Q: What surface of the target does this minibinder cover?

A: A mostly helical patch, with adjoining loops and a bit of strand, on a phosphotransferase system EIIB component type 2/3 domain-containing protein from the Terrabacteria group. Every structure here is computed, and every verdict on binding is a prediction from scoring a modelled interface, not a measurement.

Q: The target sequence is: MRTYRILSACGTGIATSTVASETCKRLLAERGIPSVDISECKALEVVGRAEIFNPDVIIHTAEIPVNELKGYQTYRTLEFITGFGAEEKADEISEYLKSLE

The starting binder, 91 residues long, is: SPKVRLRTLPVPGRPPLIVLLSPLKDGEGYMVIILEPEGDKYKVIDIDVLHLDPKKYKKLAKKARKKHKEIKKPISLEEAIKIIKDFVNNQ

The predicted pose of the binder on its target:
Amino acid sequence: MRTYRILSACGTGIATSTVASETCKRLLAERGIPSVDISECKALEVVGRAEIFNPDVIIHTAEIPVNELKGYQTYRTLEFITGFGAEEKADEISEYLKSLE
Amino acid sequence: SPKVRLRTLPVPGRPPLIVLLSPLKDGEGYMVIILEPEGDKYKVIDIDVLHLDPKKYKKLAKKARKKHKEIKKPISLEEAIKIIKDFVNNQ
Repeated sequence: MRTYRILSACGTGIATSTVASETCKRLLAERGIPSVDISECKALEVVGRAEIFNPDVIIHTAEIPVNELKGYQTYRTLEFITGFGAEEKADEISEYLKSLE
Repeated sequence: SPKVRLRTLPVPGRPPLIVLLSPLKDGEGYMVIILEPEGDKYKVIDIDVLHLDPKKYKKLAKKARKKHKEIKKPISLEEAIKIIKDFVNNQ
């Protein structure tokens, strides 16, 4: 199983992006995806960063311009910060990543 | 009074972060304070509003940034909980 690339976009605070990313890594490892490469950015930067990073998925906790990100699978992941519904969200993401094999 | 949830998040290579969360009134976002342990107190590393529509809480986010800048020294957990409750009560 290859290393998947995840772009994590947040509003103004980078610390909340770190919380979401660390939760995401742990929950994906629990679901058989032990190797992810997460790049963190601000939501305002996400379109440009996606062009450079070429992520397999984009996770976000703030509004992102989905119409400029067609071609990328995106997930809203406030659940990774709050803990509520985090397992179900990780199920969705892990199933999608595995489908790319 | 506002519900405050606490999570502890291990981060490789650094002390665990403490994440305080309190739901905003619209049910679509949270007030968040992120803390790093420093002795028996906590450095406030961020105070933020998490919402998909940041324009809806623009004033609250500005107040959060100002409060974060005003906090120069580590604070107690009880002080951090009071801060997050005050934000939610005054949104």

The first step combines I45L and D46E. What happens?

A: Binder I45 grazes target A15, and D46 rests against it. With both mutations computed binding goes up, making this the current lead. L45 packs against target A15, while E46 hydrogen-bonds to target T16 and the backbone of A15 and T16, although binder D48 loses its bond to target G13. The longer acid probably reaches the helix's exposed backbone amides better, but either mutation could contribute.

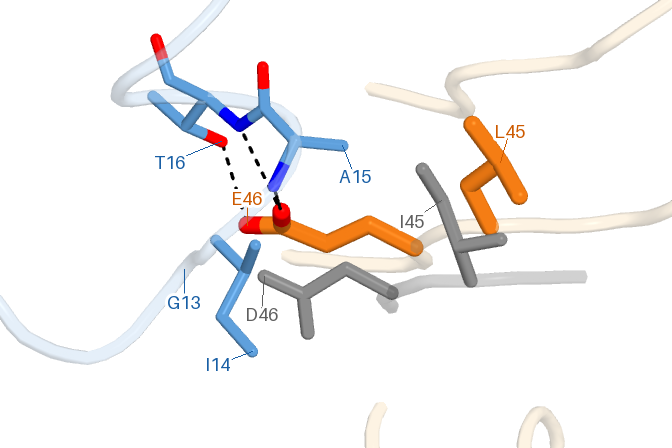
D46E and I45L beside target G13 to T16, with old side chains gray, new ones orange and target residues blue. Only one of the repeated predictions is pictured each time, with dashes for its possible hydrogen bonds; the description keeps to bonds found in a majority of the models.

Q: What about R7F with L24F?

A: Binder R7 hydrogen-bonds to target T23 and the backbone of F80 and I81, despite lying near target R26; binder L24 has no consistent contact. The pair is predicted to bind far worse. No reliable pose emerges, though phenylalanine's inability to replace those bonds is a plausible cause.

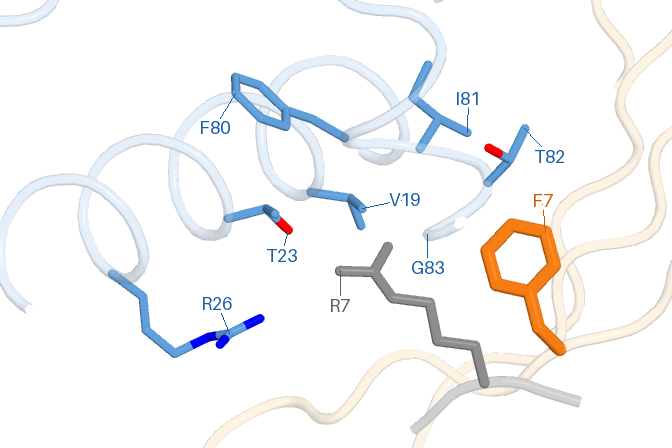
R7F near target T23, R26, F80 and I81.

Q: And M31V with D53N?

A: Binder M31 makes no lasting contact, and D53 sits near the like-charged target E63. Computed binding is essentially unchanged, so neither is kept. V31 stays uninvolved and N53 brushes target E63, suggesting that the repulsion costs little.

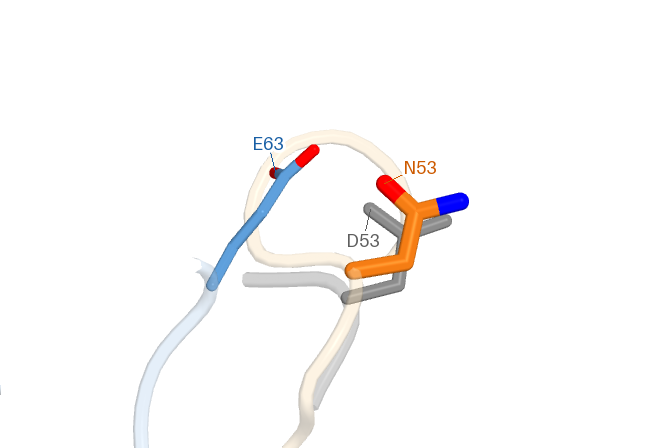
D53N beside target E63.

Q: How does L21Q fare?

A: Binder L21, on the second strand, leans on target T82. The variant ties with the current lead by the score and is set aside. Q21 keeps that packing and bonds to the T82 backbone, but binder R7 loses its bond to target T23, perhaps cancelling the gain.

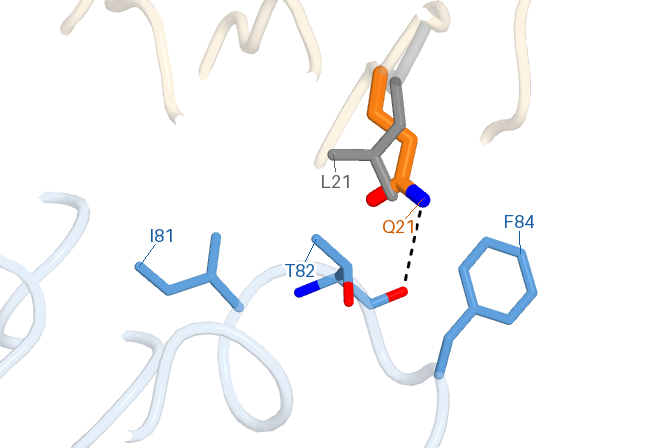
L21Q near target I81, T82 and F84.

Q: What does D48L do?

A: Binder D48, on the fourth strand, only skims target T12. The modelled interface improves, and the mutation is carried forward. L48 packs against target T16, so a nonpolar side chain seems more useful here than an acid without a bonding partner.

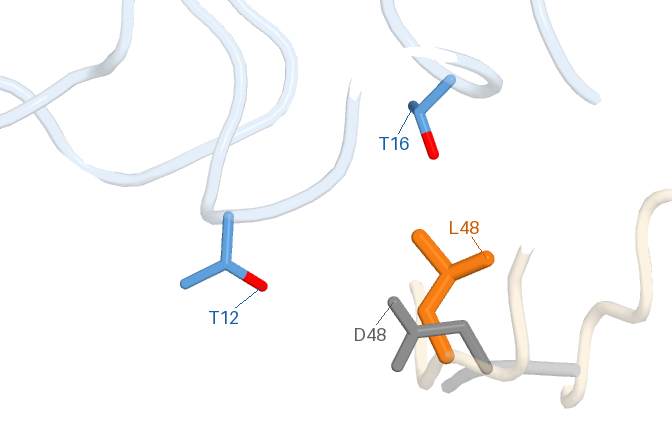
D48L beside target T12 and T16.

Q: The next step pairs L9P with L52A. What follows?

A: Binder L9 contacts target V19, and the backbone of binder L52 bonds to target R76. Computed binding goes down sharply, leaving no trustworthy pose. Proline may disrupt the first strand, though its effect cannot be separated from the alanine's.

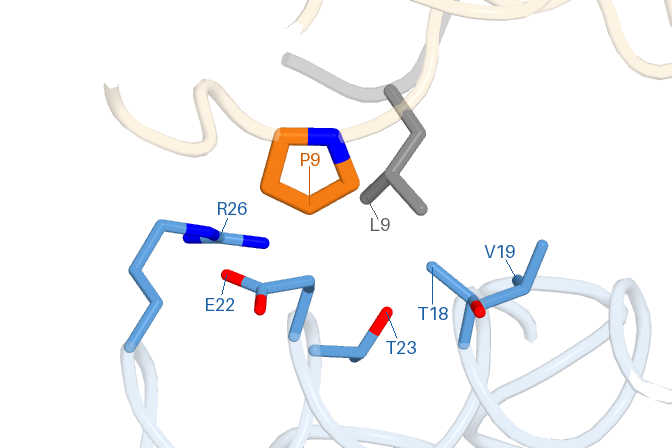
L9P laid onto the earlier design's pose, near target V19 and E22.

Q: What about R5H and V32M?

A: Binder R5 lies against target F84, while V32 just reaches target I81. Predicted binding stays about level, and the current lead stands. H5 still meets target F84, and M32 packs against target T16 and I81, but contacts elsewhere come and go without net benefit.

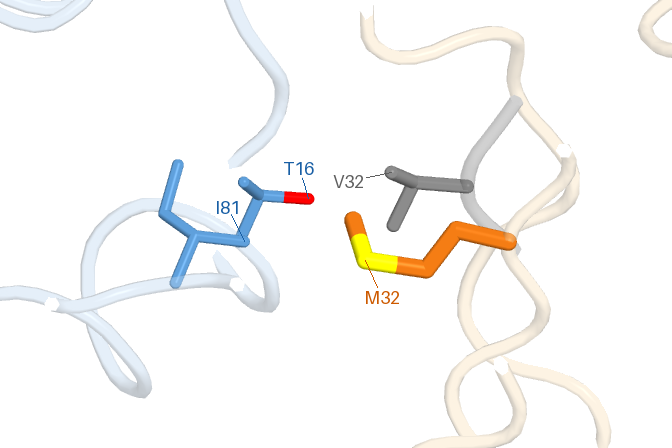
V32M near target T16 and I81.

Q: And Y30R with E46Y?

A: Binder Y30 rests on target T82 and F84, and E46 bonds to target G13, A15 and T16. This variant is far inferior by the score and cannot be placed confidently. Losing the aromatic packing, the acid's hydrogen bonds or both could be responsible.

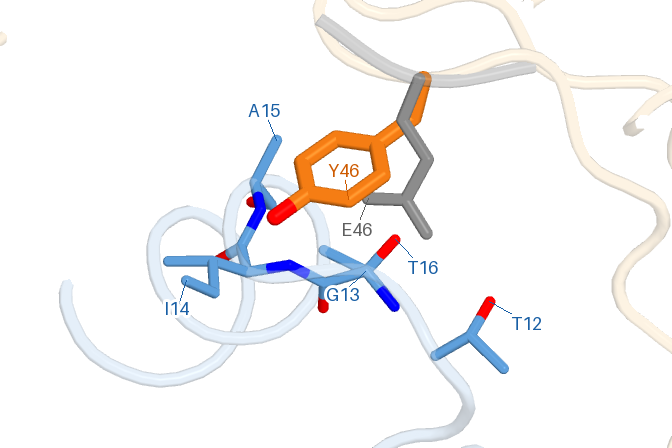
E46Y laid onto the earlier design's pose, beside target T12 to T16.

Q: What comes of P10K with L45I?

A: Binder P10, in a loop, grazes target E22, and L45 sits against target A15. The modelled interface deteriorates. K10 finds no stable partner and I45 hardly reaches target A15. Leucine's shape may fit better, although losing the proline could also matter.

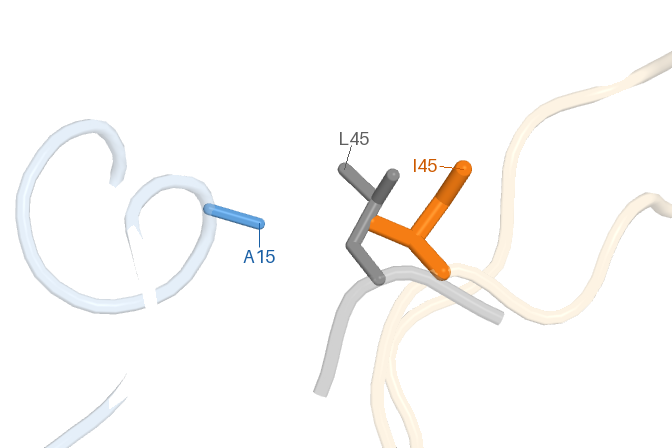
L45I beside target A15.

Q: Suppose L45I comes with Y30F instead?

A: Binder Y30 covers target T82 and F84, with L45 again on target A15. The design is predicted to bind much worse. With no dependable pose, contacts cannot explain why; the tyrosine hydroxyl may matter, but this step does not isolate it.

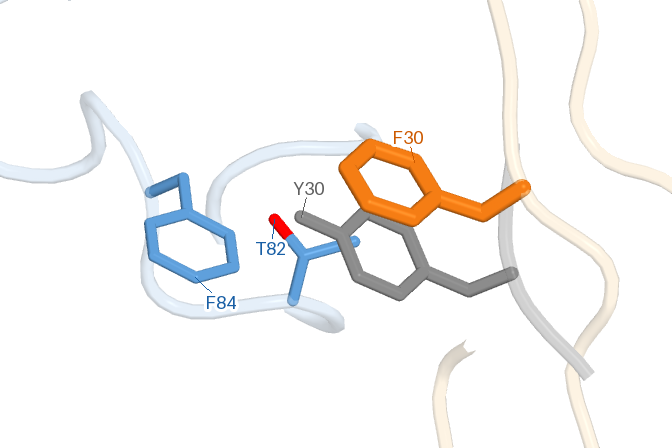
Y30F near target T82 and F84.

Q: What about L52Q alone?

A: Binder L52 bonds through its loop backbone to target R76. Computed binding holds roughly steady, and the mutation is not kept. Q52 only brushes target R76 and L78, so that bond appears dispensable.

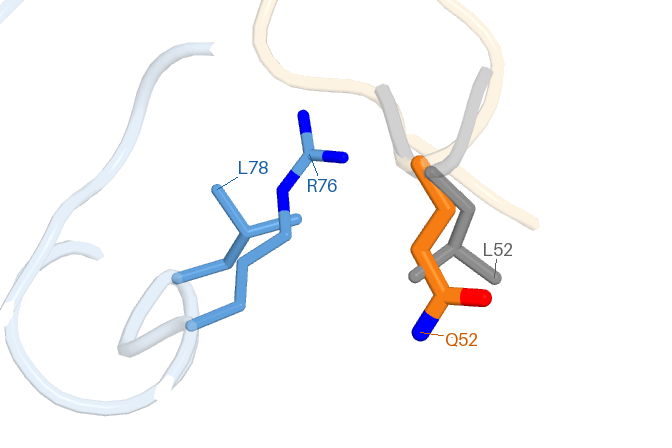
L52Q near target R76 and L78.

Q: How do R5Y and L9V fare together?

A: Both sit on the binder's first strand, R5 against target F84 and L9 against target V19. The pair is far superior by the score and becomes the current lead. Y5 and V9 keep the same partners, and binder E46 adds packing on target A15. Tyrosine may suit its aromatic neighbour, and valine favors strands, but the contacts explain little of so large a gain, and neither mutation can take sole credit.

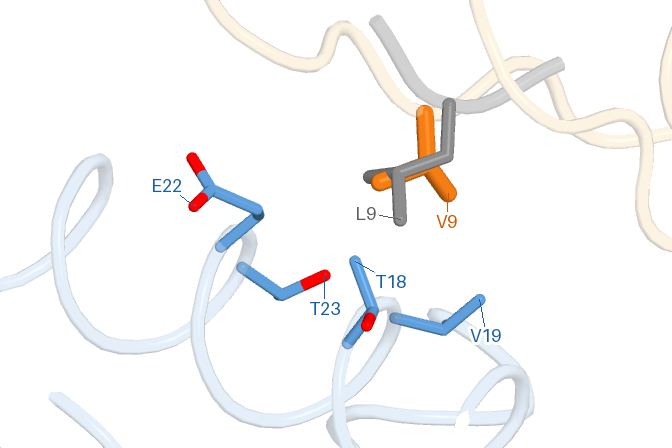
L9V near target T18, V19, E22 and T23.

Q: What does R7F with V9L give?

A: Binder R7 bonds to target T23, F80 and I81, and V9 touches target V19. Computed binding goes down a long way. F7 merely skims target I81 and T82, L9 meets target V19 and E22, and binder L17 leaves target T18. The missing hydrogen bonds are a likely cause, though restoring leucine may contribute.

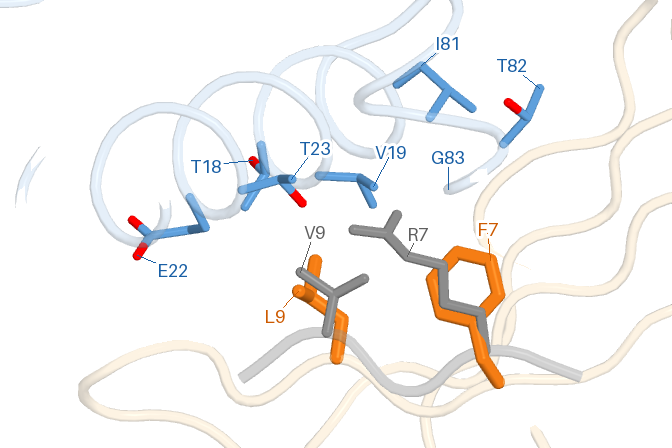
R7F and V9L near target V19, E22, I81 and T82.

Q: And R7F with E46D?

A: Binder R7 holds those same bonds, while E46 bonds to target T16 and the backbone of G13 and T16. The modelled interface deteriorates severely. F7 rests on target T82, and D46 keeps only a bond to target T16. Both positions lose their hold on the target backbone, which probably explains the drop.

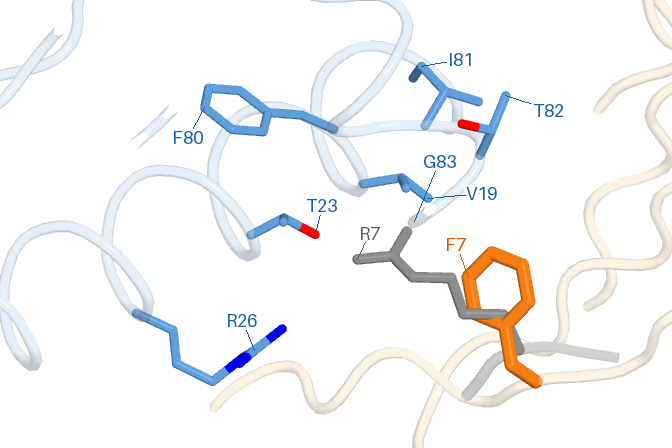
R7F near target T23, F80, I81 and T82.

Q: What happens with L50Y?

A: Binder L50, on the fourth strand, nestles against target L78 and I81. This mutation is predicted to make binding far worse. Y50 lies against target R76 instead and the pose shifts; despite new packing elsewhere, binder R7 loses its bonds to target T23 and F80. The ring is probably too large for leucine's spot.

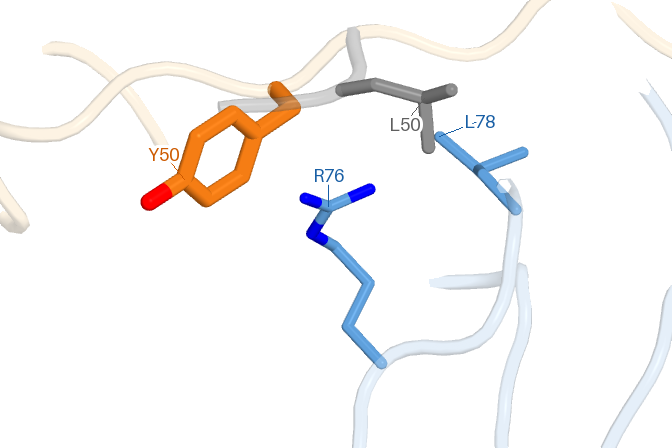
L50Y near target R76 and L78, with the old binder laid onto the new pose.

Q: And L17V?

A: Binder L17, on the second strand, spans target T18 and V19. The variant is inferior by the score. V17 scarcely reaches target V19, so it seems too short, even though binder L48 gains contact with target T16.

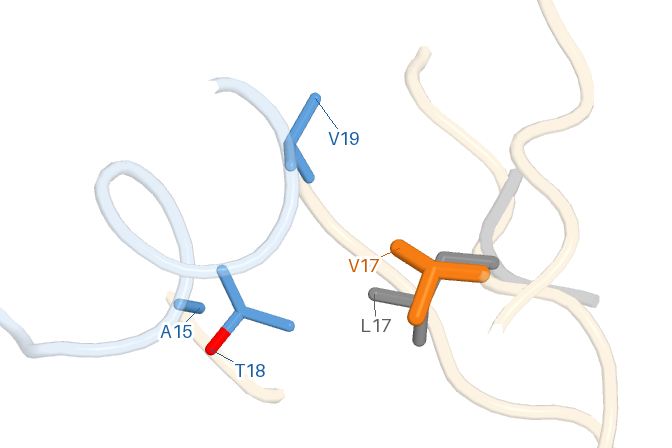
L17V near target A15, T18 and V19.

Q: What about I34W with L45Y?

A: Binder I34 packs against target A15, T16 and V19, and L45 against A15. Computed binding goes down steeply. Both rings keep those partners, and W34 adds a bond to target T16, but binder R7 loses bonds to target T23 and F80, and binder L17 loses target T18. The combined bulk may push the sheet out of position.

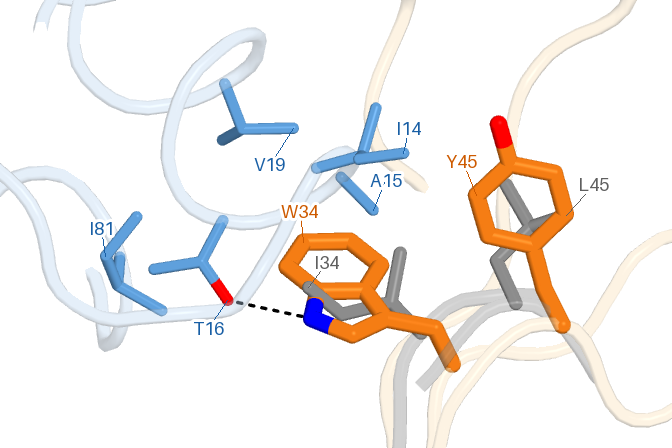
I34W and L45Y near target A15, T16 and V19.

Q: Which design ranks highest overall?

A: The one carrying R5Y, L9V, I45L, D46E and D48L. It is predicted to bind far better than the start, with a confidently modelled interface.

Its sequence is: SPKVYLRTVPVPGRPPLIVLLSPLKDGEGYMVIILEPEGDKYKVLEILVLHLDPKKYKKLAKKARKKHKEIKKPISLEEAIKIIKDFVNNQ

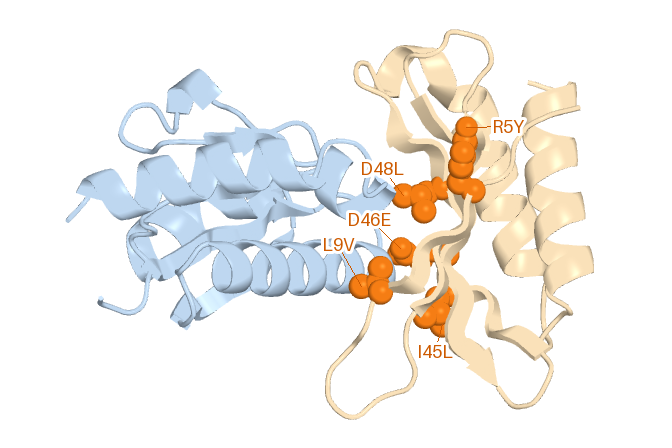
The whole final complex, target pale blue and binder pale orange, with side chains that differ from the start as orange spheres.

Q: So what does this target want from a binder?

A: The predictions favor two polar anchors amid closely fitted packing. Binder R7 bonds to target T23 and the backbone of F80 and I81, while binder E46 engages target G13 and T16. Every variant replacing either ranks far lower, although each also carries another mutation.

Around them, the favored design has tyrosines at binder positions 5 and 30 against target F84, and valine at position 9 against target V19. Binder L17, I34 and L45 supply medium-sized nonpolar side chains along the target helix from A15 to V19. Leucine also suits binder position 48, near target T12, and position 50, against target L78 and I81.

Binder positions 21, 52 and 53 tolerate the amide side chains tried, without predicted gain. The predictions argue against shortening binder L17 or putting tyrosine at 50 and, less directly, against proline in the first strand or large rings at 34 and 45 together.